Fitting a nanobody to a ribbon-helix-helix domain antitoxin protein

Let us begin with the surface that the nanobody covered. It consisted of a loop mixing hydrophobic and charged side chains, and beside it a short helix carrying acidic residues and an arginine. This patch belongs to our target, a ribbon-helix-helix domain protein described as the antitoxin component of a toxin-antitoxin system.

The target sequence: MEKKIKTGEKEVKMVSIKVTEDFLDKFDLSVRYEAGTVLEFDEERAQDVVGRGLAEYAEPELPQG

The starting nanobody: QVQLVQSGGGLVQAGGSLRLSCAASVRISSTYDMGWYRQAPGKQRELVADISRYGRIYYADSGKGRFTISRDNAKNTVYLQMNRLKPEDTAVYYCHAYKPGRNIDLAWGQGTQVTVSS

The two are predicted to dock like this:
């Protein structure tokens, strides 16, 4: 079961990725992600950064409770 | 330092097409992600499309299905073909070159105005 972000409109599936090479958030260039960081991106964005060699898929950290 | 020179743009009627070009001063194949951002008056600069150094393409929703990004490695040039233009596409369009990694390299073109009249 994939982690789902609560929304009032559409269900957006989030996946966990681990950054393998530093990169800037192309949707907000003031934000930098460093290698080793685990992030949650929607599926489309995750596929993009993994396909570009900037990250790899990771297991999500499940919330407690 | 990467220098980016843009060409194309201008005034076009709604439903029309324009092709933007962006020429780089250095070899961009296998080294730089290239792409286009735009900024309308009073708005933040937003991503339109990009193409990775290995050819992977992304389109933002605003132009998906209407815009096509491509790269001509022999000419060190990236293109944005914009079809079925709408007044809301009116903005200054900026080409960018981007190299990820420990020493991030990011460069911008000078900007070109695209104006779509209704």
């Amino acid at each position: 079961m994939e982690k789902k972000i609560k929304t009032g409109e559409k269900e957006v599936k989030m996946v966990s990725i681990k950054v393998t090479e530093d990169f800037l958030d192309k949707f907000d260039l003031s934000v930098r992600y460093e290698a080793g960081t685990v992030l949650e991106f929607d599926e489309e964005r995750a596929q993009d950064v993994v396909g570009r060699g900037l990250a790899e898929y990771a297991e999500p950290e499940l919330p407690q409770g | 330092q990467v220098q980016l020179v843009q060409s194309g743009g201008g005034l076009v009627q709604a439903g029309g097409s324009l092709r933007l070009s962006c020429a780089a001063s250095v070899r961009i194949s296998s080294t730089y992600d290239m792409g286009w951002y735009r900024q309308a008056p009073g708005k933040q600069r937003e991503l339109v499309a990009d193409i990775s150094r290995y050819g992977r393409i992304y389109y933002a929703d605003s132009g998906k299905g209407r815009f096509t990004i491509s790269r001509d490695n022999a000419k060190n040039t990236v293109y944005l073909q914009m079809n079925r233009l709408k007044p809301e596409d009116t903005a200054v369009y900026y080409c960018h070159a981007y190299k990820p990694g420990r020493n991030i390299d990011l460069a911008w073109g000078q900007g070109t105005q695209v104006t779509v009249s209704s």

Numbering runs sequentially along each chain, without an antibody scheme. All the structures and binding effects were computed, and would need confirming by experiment.

At the start, the binder's CDR3 lay over target Phe23 and Leu24, its framework covered target Phe27 and Leu29, and acids in CDR1 and CDR2 met target Lys26 and Arg52. Each variant added one mutation to the best design so far, which I will call the template.

The variant Tyr58 to Phe, in CDR2, behaved as an improved binder in the predictions. Tyrosine had rested against target Lys26 and Phe27, and phenylalanine kept those contacts while also reaching target Glu44 and Asp48. Perhaps, in this setting, the ring settled more easily without its hydroxyl. Phe58 entered the template.

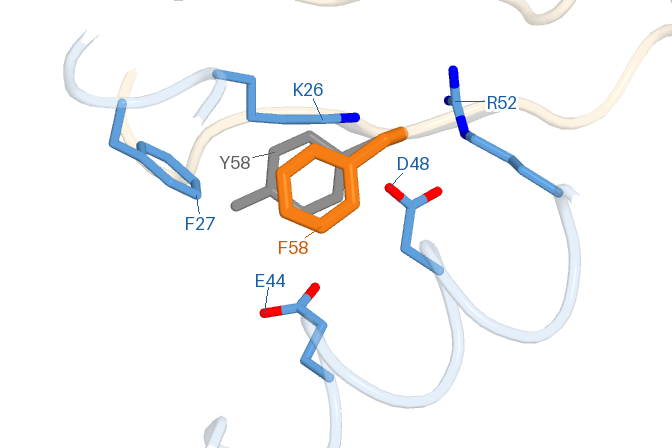
Tyr58 to Phe, with the old side chain gray, the new one orange, and target residues including Lys26, Phe27, Glu44 and Asp48 blue. Each close-up shows one of several predicted models, with close polar atoms joined by dashes; the text follows the consensus of the predictions, so the two can differ.

Pro100 to Asn, in CDR3, was predicted to make a far looser binder, and was dropped. Proline had touched target Phe23 and Leu54, whereas the variant could not be placed reliably. A flexible, polar residue may have cost both loop shape and hydrophobic contact.

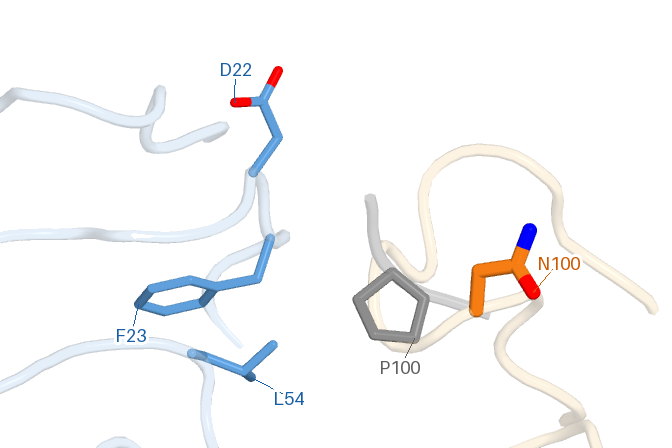
Pro100 to Asn, laid onto the template's pose, near target Phe23 and Leu54.

Asp33 to Trp, in CDR1, brought a large loss of predicted affinity. Aspartate had formed a salt bridge with target Arg52, and with tryptophan no convincing complex emerged. Lost charge, added bulk or both could be responsible. The template stayed as it was.

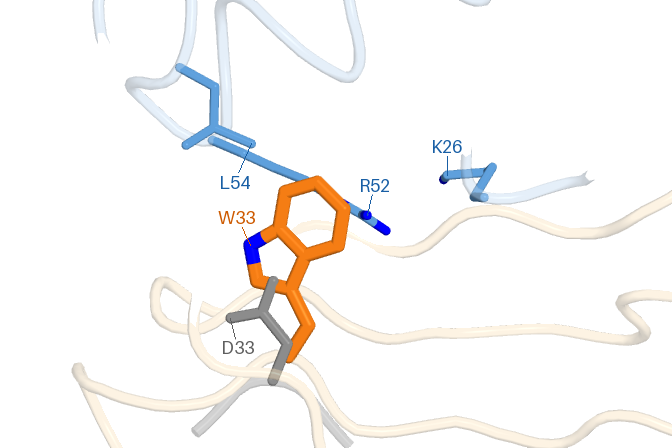
Asp33 to Trp, with target Lys26, Arg52 and Leu54.

In the presence of Phe58 to Lys, modelled binding appeared greatly diminished. The ring had lain against target Lys26, Phe27, Glu44 and Asp48, but the lysine variant had no dependable binding mode. The nearby acids apparently could not compensate for the lost aromatic packing, and Phe58 remained.

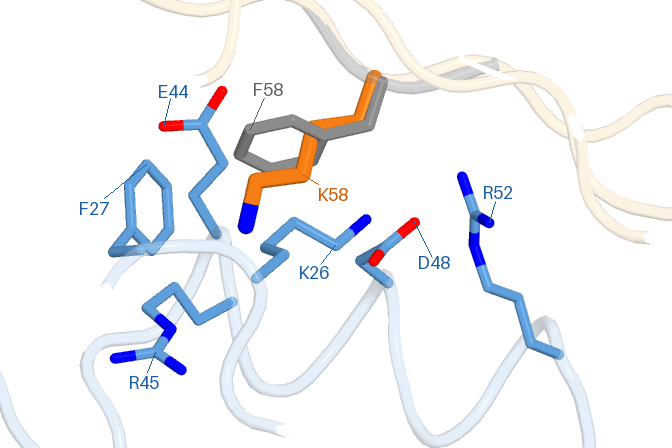
Phe58 to Lys, laid onto the template's pose, near target Lys26, Phe27, Glu44 and Asp48.

The computed affinity of the Asp33 to Glu variant came out ahead of the template's. Glutamate, one carbon longer, preserved the salt bridge to target Arg52. Elsewhere, binder Arg53 gained a hydrogen bond to the backbone of target Gly53, and CDR3 picked up contacts with target Asp22 and Leu24, while binder Arg56 and Phe58 gave up some contacts with the helix. The extra reach may have let the interface settle differently. Glu33 was carried forward.

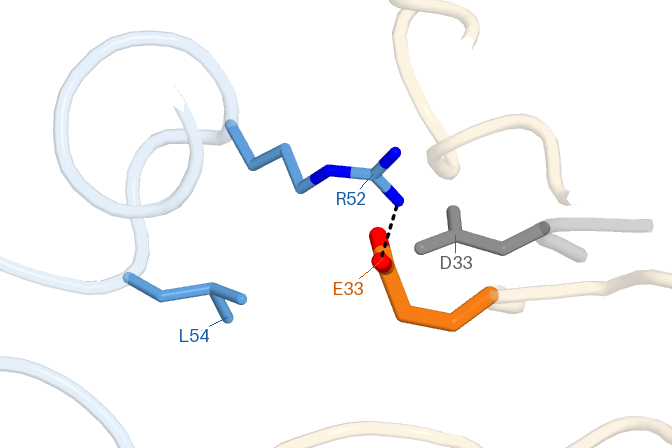
Asp33 to Glu, with target Arg52 and Leu54.

Ile104 to Met, in CDR3, behaved as a better binder in the calculations and joined the template. Both side chains lay against target Asp22, Phe23, Leu24 and Arg32, and binder Leu106 actually lost packing with target Leu24 and Leu29. The contacts thus leave the gain unexplained, though removing a branch next to the backbone may have eased the fit.

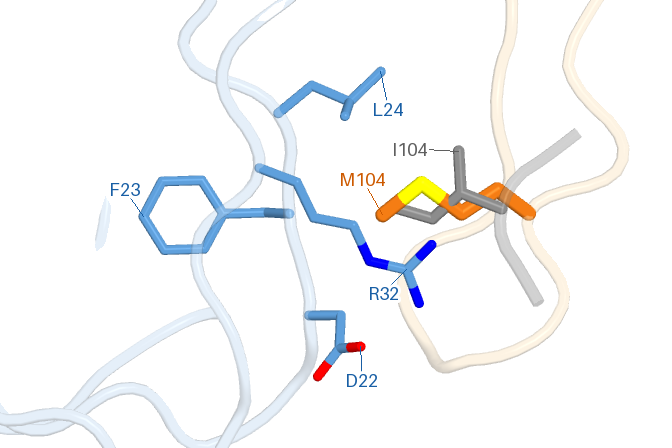
Ile104 to Met, with target Asp22, Phe23, Leu24 and Arg32.

Ile57 to Thr, in CDR2, was predicted to make the binder neither tighter nor looser. Either residue only grazed target Arg52, so there was presumably little to gain or lose. The template kept isoleucine.

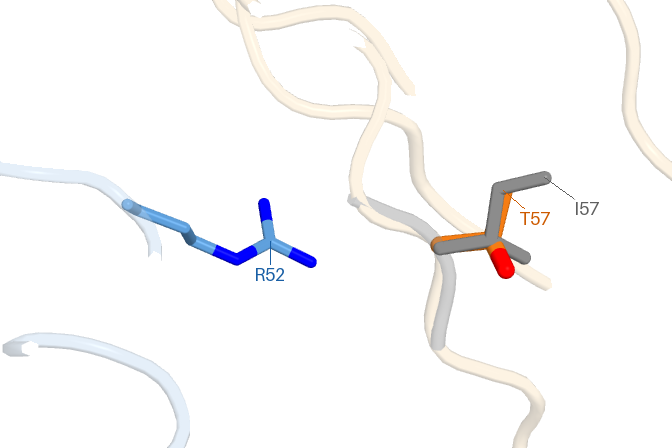
Ile57 to Thr, beside target Arg52.

Asp50 to Gly, in CDR2, gave a steep fall in predicted affinity and was discarded. The aspartate had formed salt bridges with target Lys26 and Arg52, while glycine made no lasting contact, and binder Phe58 also came away from target Phe27. Those neighbouring positive charges probably needed an acid between them.

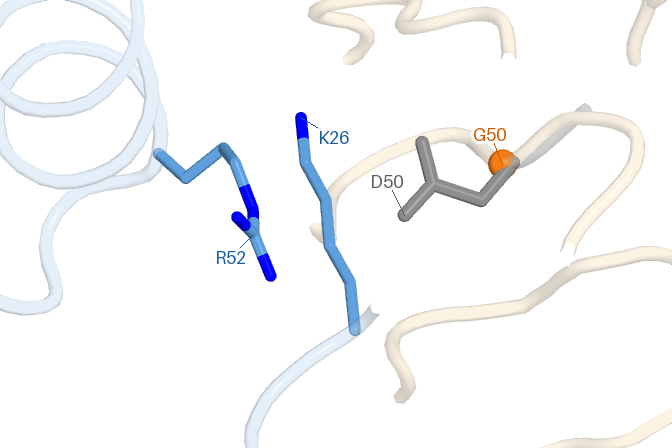
Asp50 to Gly, with target Lys26 and Arg52.

With Arg53 to Gln, also in CDR2, computed binding appeared much weaker. Arginine had paired with target Glu21 and hydrogen-bonded to the backbone of target Gly53. Glutamine held neither, plausibly because it is shorter and neutral. Binder Arg56 and Phe58 recovered contacts with the helix, but that was not enough, and Arg53 stayed.

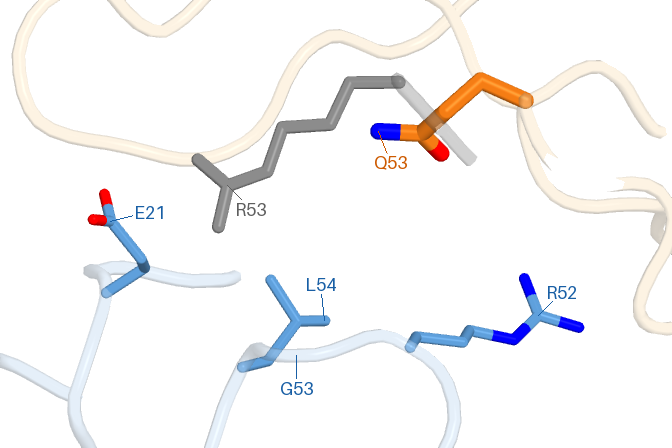
Arg53 to Gln, near target Glu21 and Gly53.

The predicted affinity of Leu106 to Thr, in CDR3, came out even with the template's. Leucine by now only brushed target Leu24, and threonine did the same, suggesting a peripheral position. The mutation was not kept.

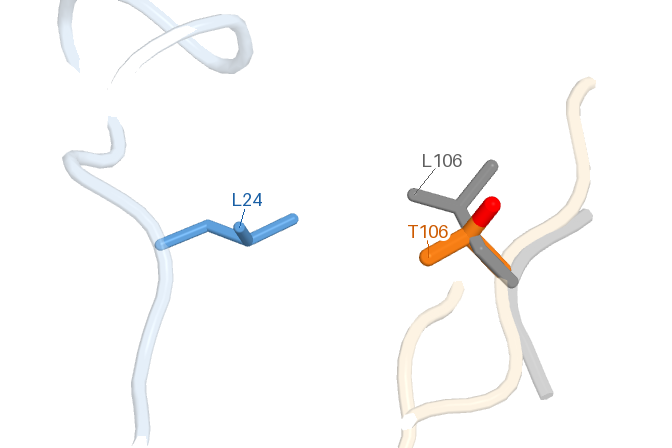
Leu106 to Thr, beside target Leu24.

The Met104 to Leu variant was modelled as a binder equivalent to the template. Leucine retained contact with target Leu24 and Arg32 but let go of target Asp22 and Phe23, so those contacts seemed dispensable here. Like methionine, and unlike isoleucine, it has no branch next to the backbone. Met104 remained.

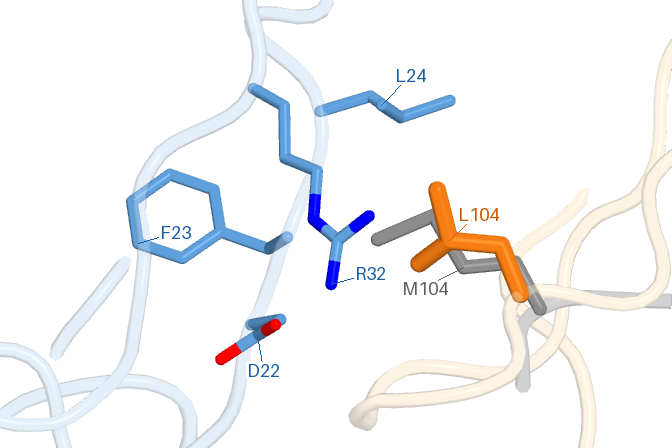
Met104 to Leu, with target Asp22, Phe23, Leu24 and Arg32.

Tyr98 to Arg, in CDR3, made for a much looser binder by prediction, and was set aside. Tyrosine had covered target Phe23 and Leu24 and hydrogen-bonded to the latter's backbone. Arginine instead leaned on target Lys26, and the hydrogen bonds from binder Arg53 and Arg102 disappeared. A charged chain was likely a poor substitute for a ring on this hydrophobic patch.

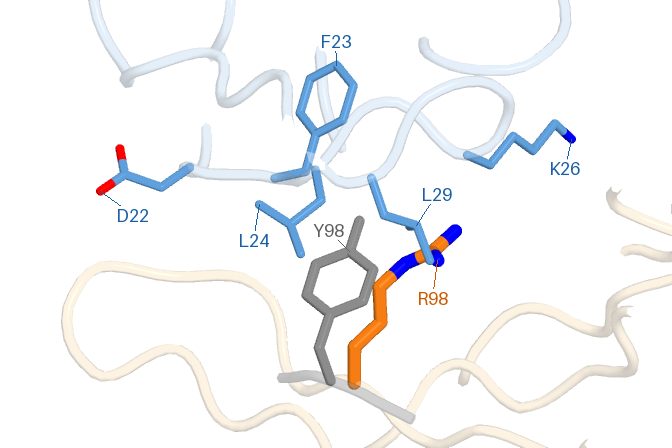
Tyr98 to Arg, near target Phe23, Leu24 and Lys26.

Ile57 to Gln left predicted affinity at parity. Glutamine, like isoleucine and threonine, scarcely reached target Arg52, which again suggested a tolerant position. The template was unchanged.

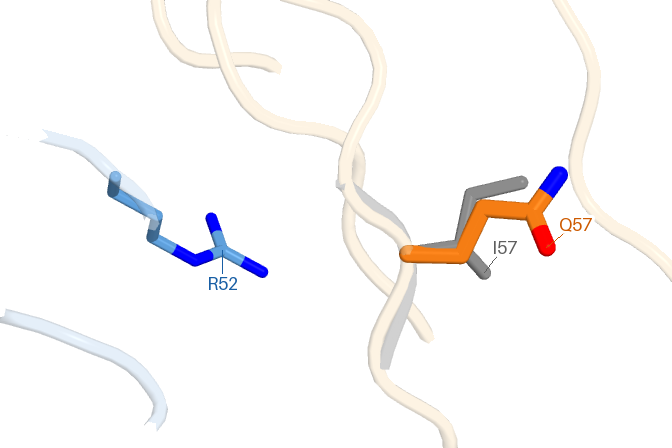
Ile57 to Gln, beside target Arg52.

In the presence of Tyr54 to His, in CDR2, modelled binding appeared unaffected. Both rings merely skimmed target Arg52, so their differences probably counted for little. Tyrosine stayed.

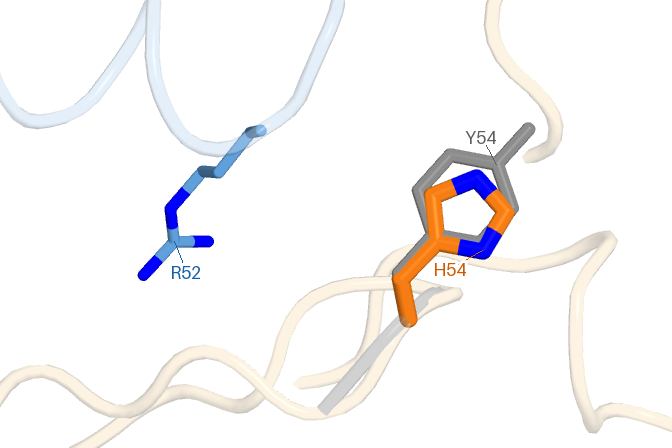
Tyr54 to His, beside target Arg52.

The computed affinity of Ser52 to Glu, in CDR2, came out far behind. The binder's serine had sat against target Arg52, and with glutamate no trustworthy arrangement was found. You might expect an acid to suit an arginine, but binder Glu33 and Asp50 already engaged it, and another may have brought crowding and repulsion. Serine was retained.

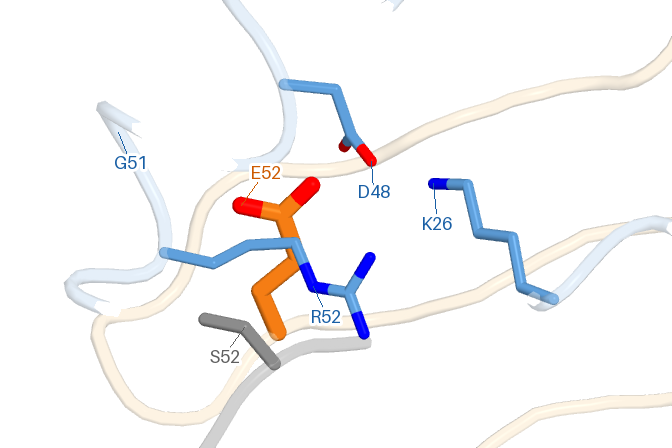
Ser52 to Glu, with target Lys26, Asp48, Gly51 and Arg52.

Arg102 to Lys, in CDR3, behaved like the template in the predictions and was not adopted. This position hydrogen-bonded to target Arg32 through its own backbone, and lysine did so too, which probably explains the tolerance.

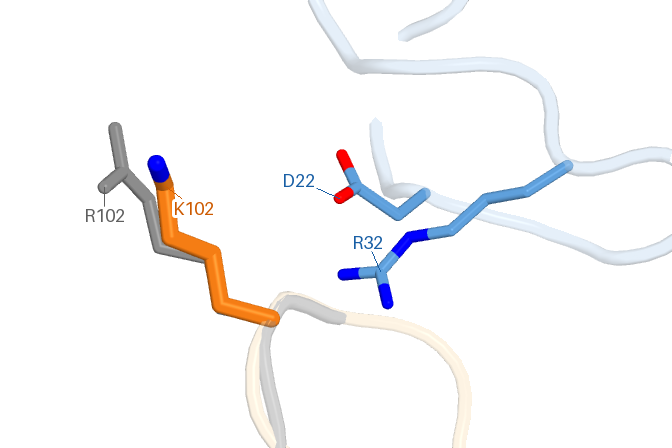
Arg102 to Lys, with target Asp22 and Arg32.

Phe58 to Tyr, a return to the starting residue, was predicted to bind neither more tightly nor more loosely. Both rings now rested on target Phe27, without the wider contacts phenylalanine had once made. Its earlier advantage may therefore have depended on the surrounding design. The template kept Phe58.

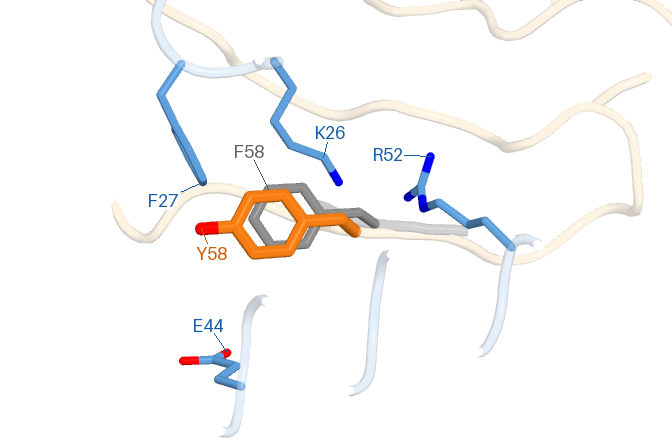
Phe58 to Tyr, with target Lys26, Phe27, Glu44 and Arg52.

Arg53 to Gly led to a large loss in predicted affinity and was not carried forward. The salt bridge to target Glu21 and the hydrogen bond to target Gly53 vanished, and binder Tyr98 slipped off target Phe23. A new salt bridge between binder Lys64 and target Glu44 did not make up the difference. As with glutamine, arginine's reach and charge seem to have been missed.

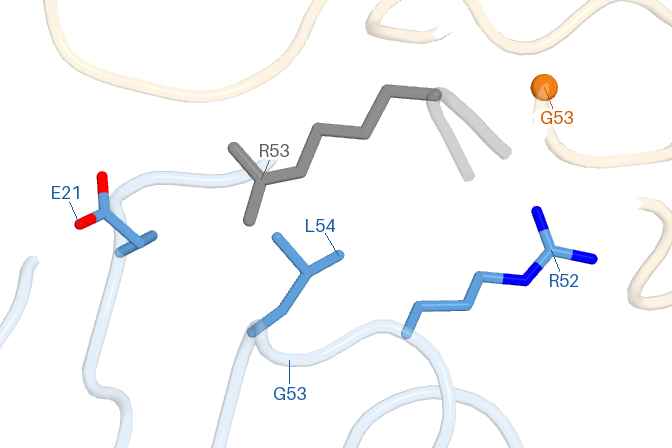
Binder Arg53 to Gly, near target Glu21 and Gly53.

The best design overall therefore combined Tyr58 to Phe, Asp33 to Glu and Ile104 to Met. It was predicted to bind far better than the starting nanobody, with a confidently modelled interface.

The final sequence: QVQLVQSGGGLVQAGGSLRLSCAASVRISSTYEMGWYRQAPGKQRELVADISRYGRIFYADSGKGRFTISRDNAKNTVYLQMNRLKPEDTAVYYCHAYKPGRNMDLAWGQGTQVTVSS

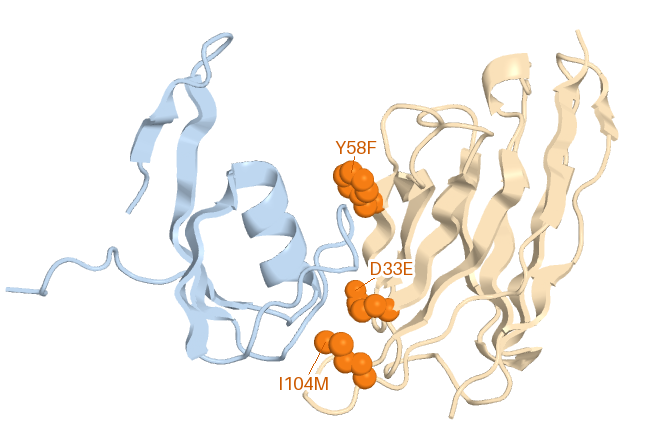
The whole final complex, with the target pale blue, the binder pale orange, and the side chains that differ from the start as orange spheres.

So what does this target want from a binder? The predictions favored acids facing target Lys26 and Arg52, namely aspartate at binder position 50 and glutamate at 33, with a small serine at 52 and an arginine at 53 reaching target Glu21. Over the target's hydrophobic residues, they favored binder Tyr98, Pro100, an aromatic ring at 58, and methionine or leucine at 104. Framework Tyr37, Leu47 and Trp108 also lined the interface, though they were never varied.

Binder positions 54, 57, 102 and 106 tolerated the substitutions tried, without benefit. The changes to avoid, by these predictions, were removing a side chain that paired with target Glu21, Lys26 or Arg52, putting a charged or polar residue in place of the rings at binder positions 58, 98 and 100, and crowding another acid into position 52.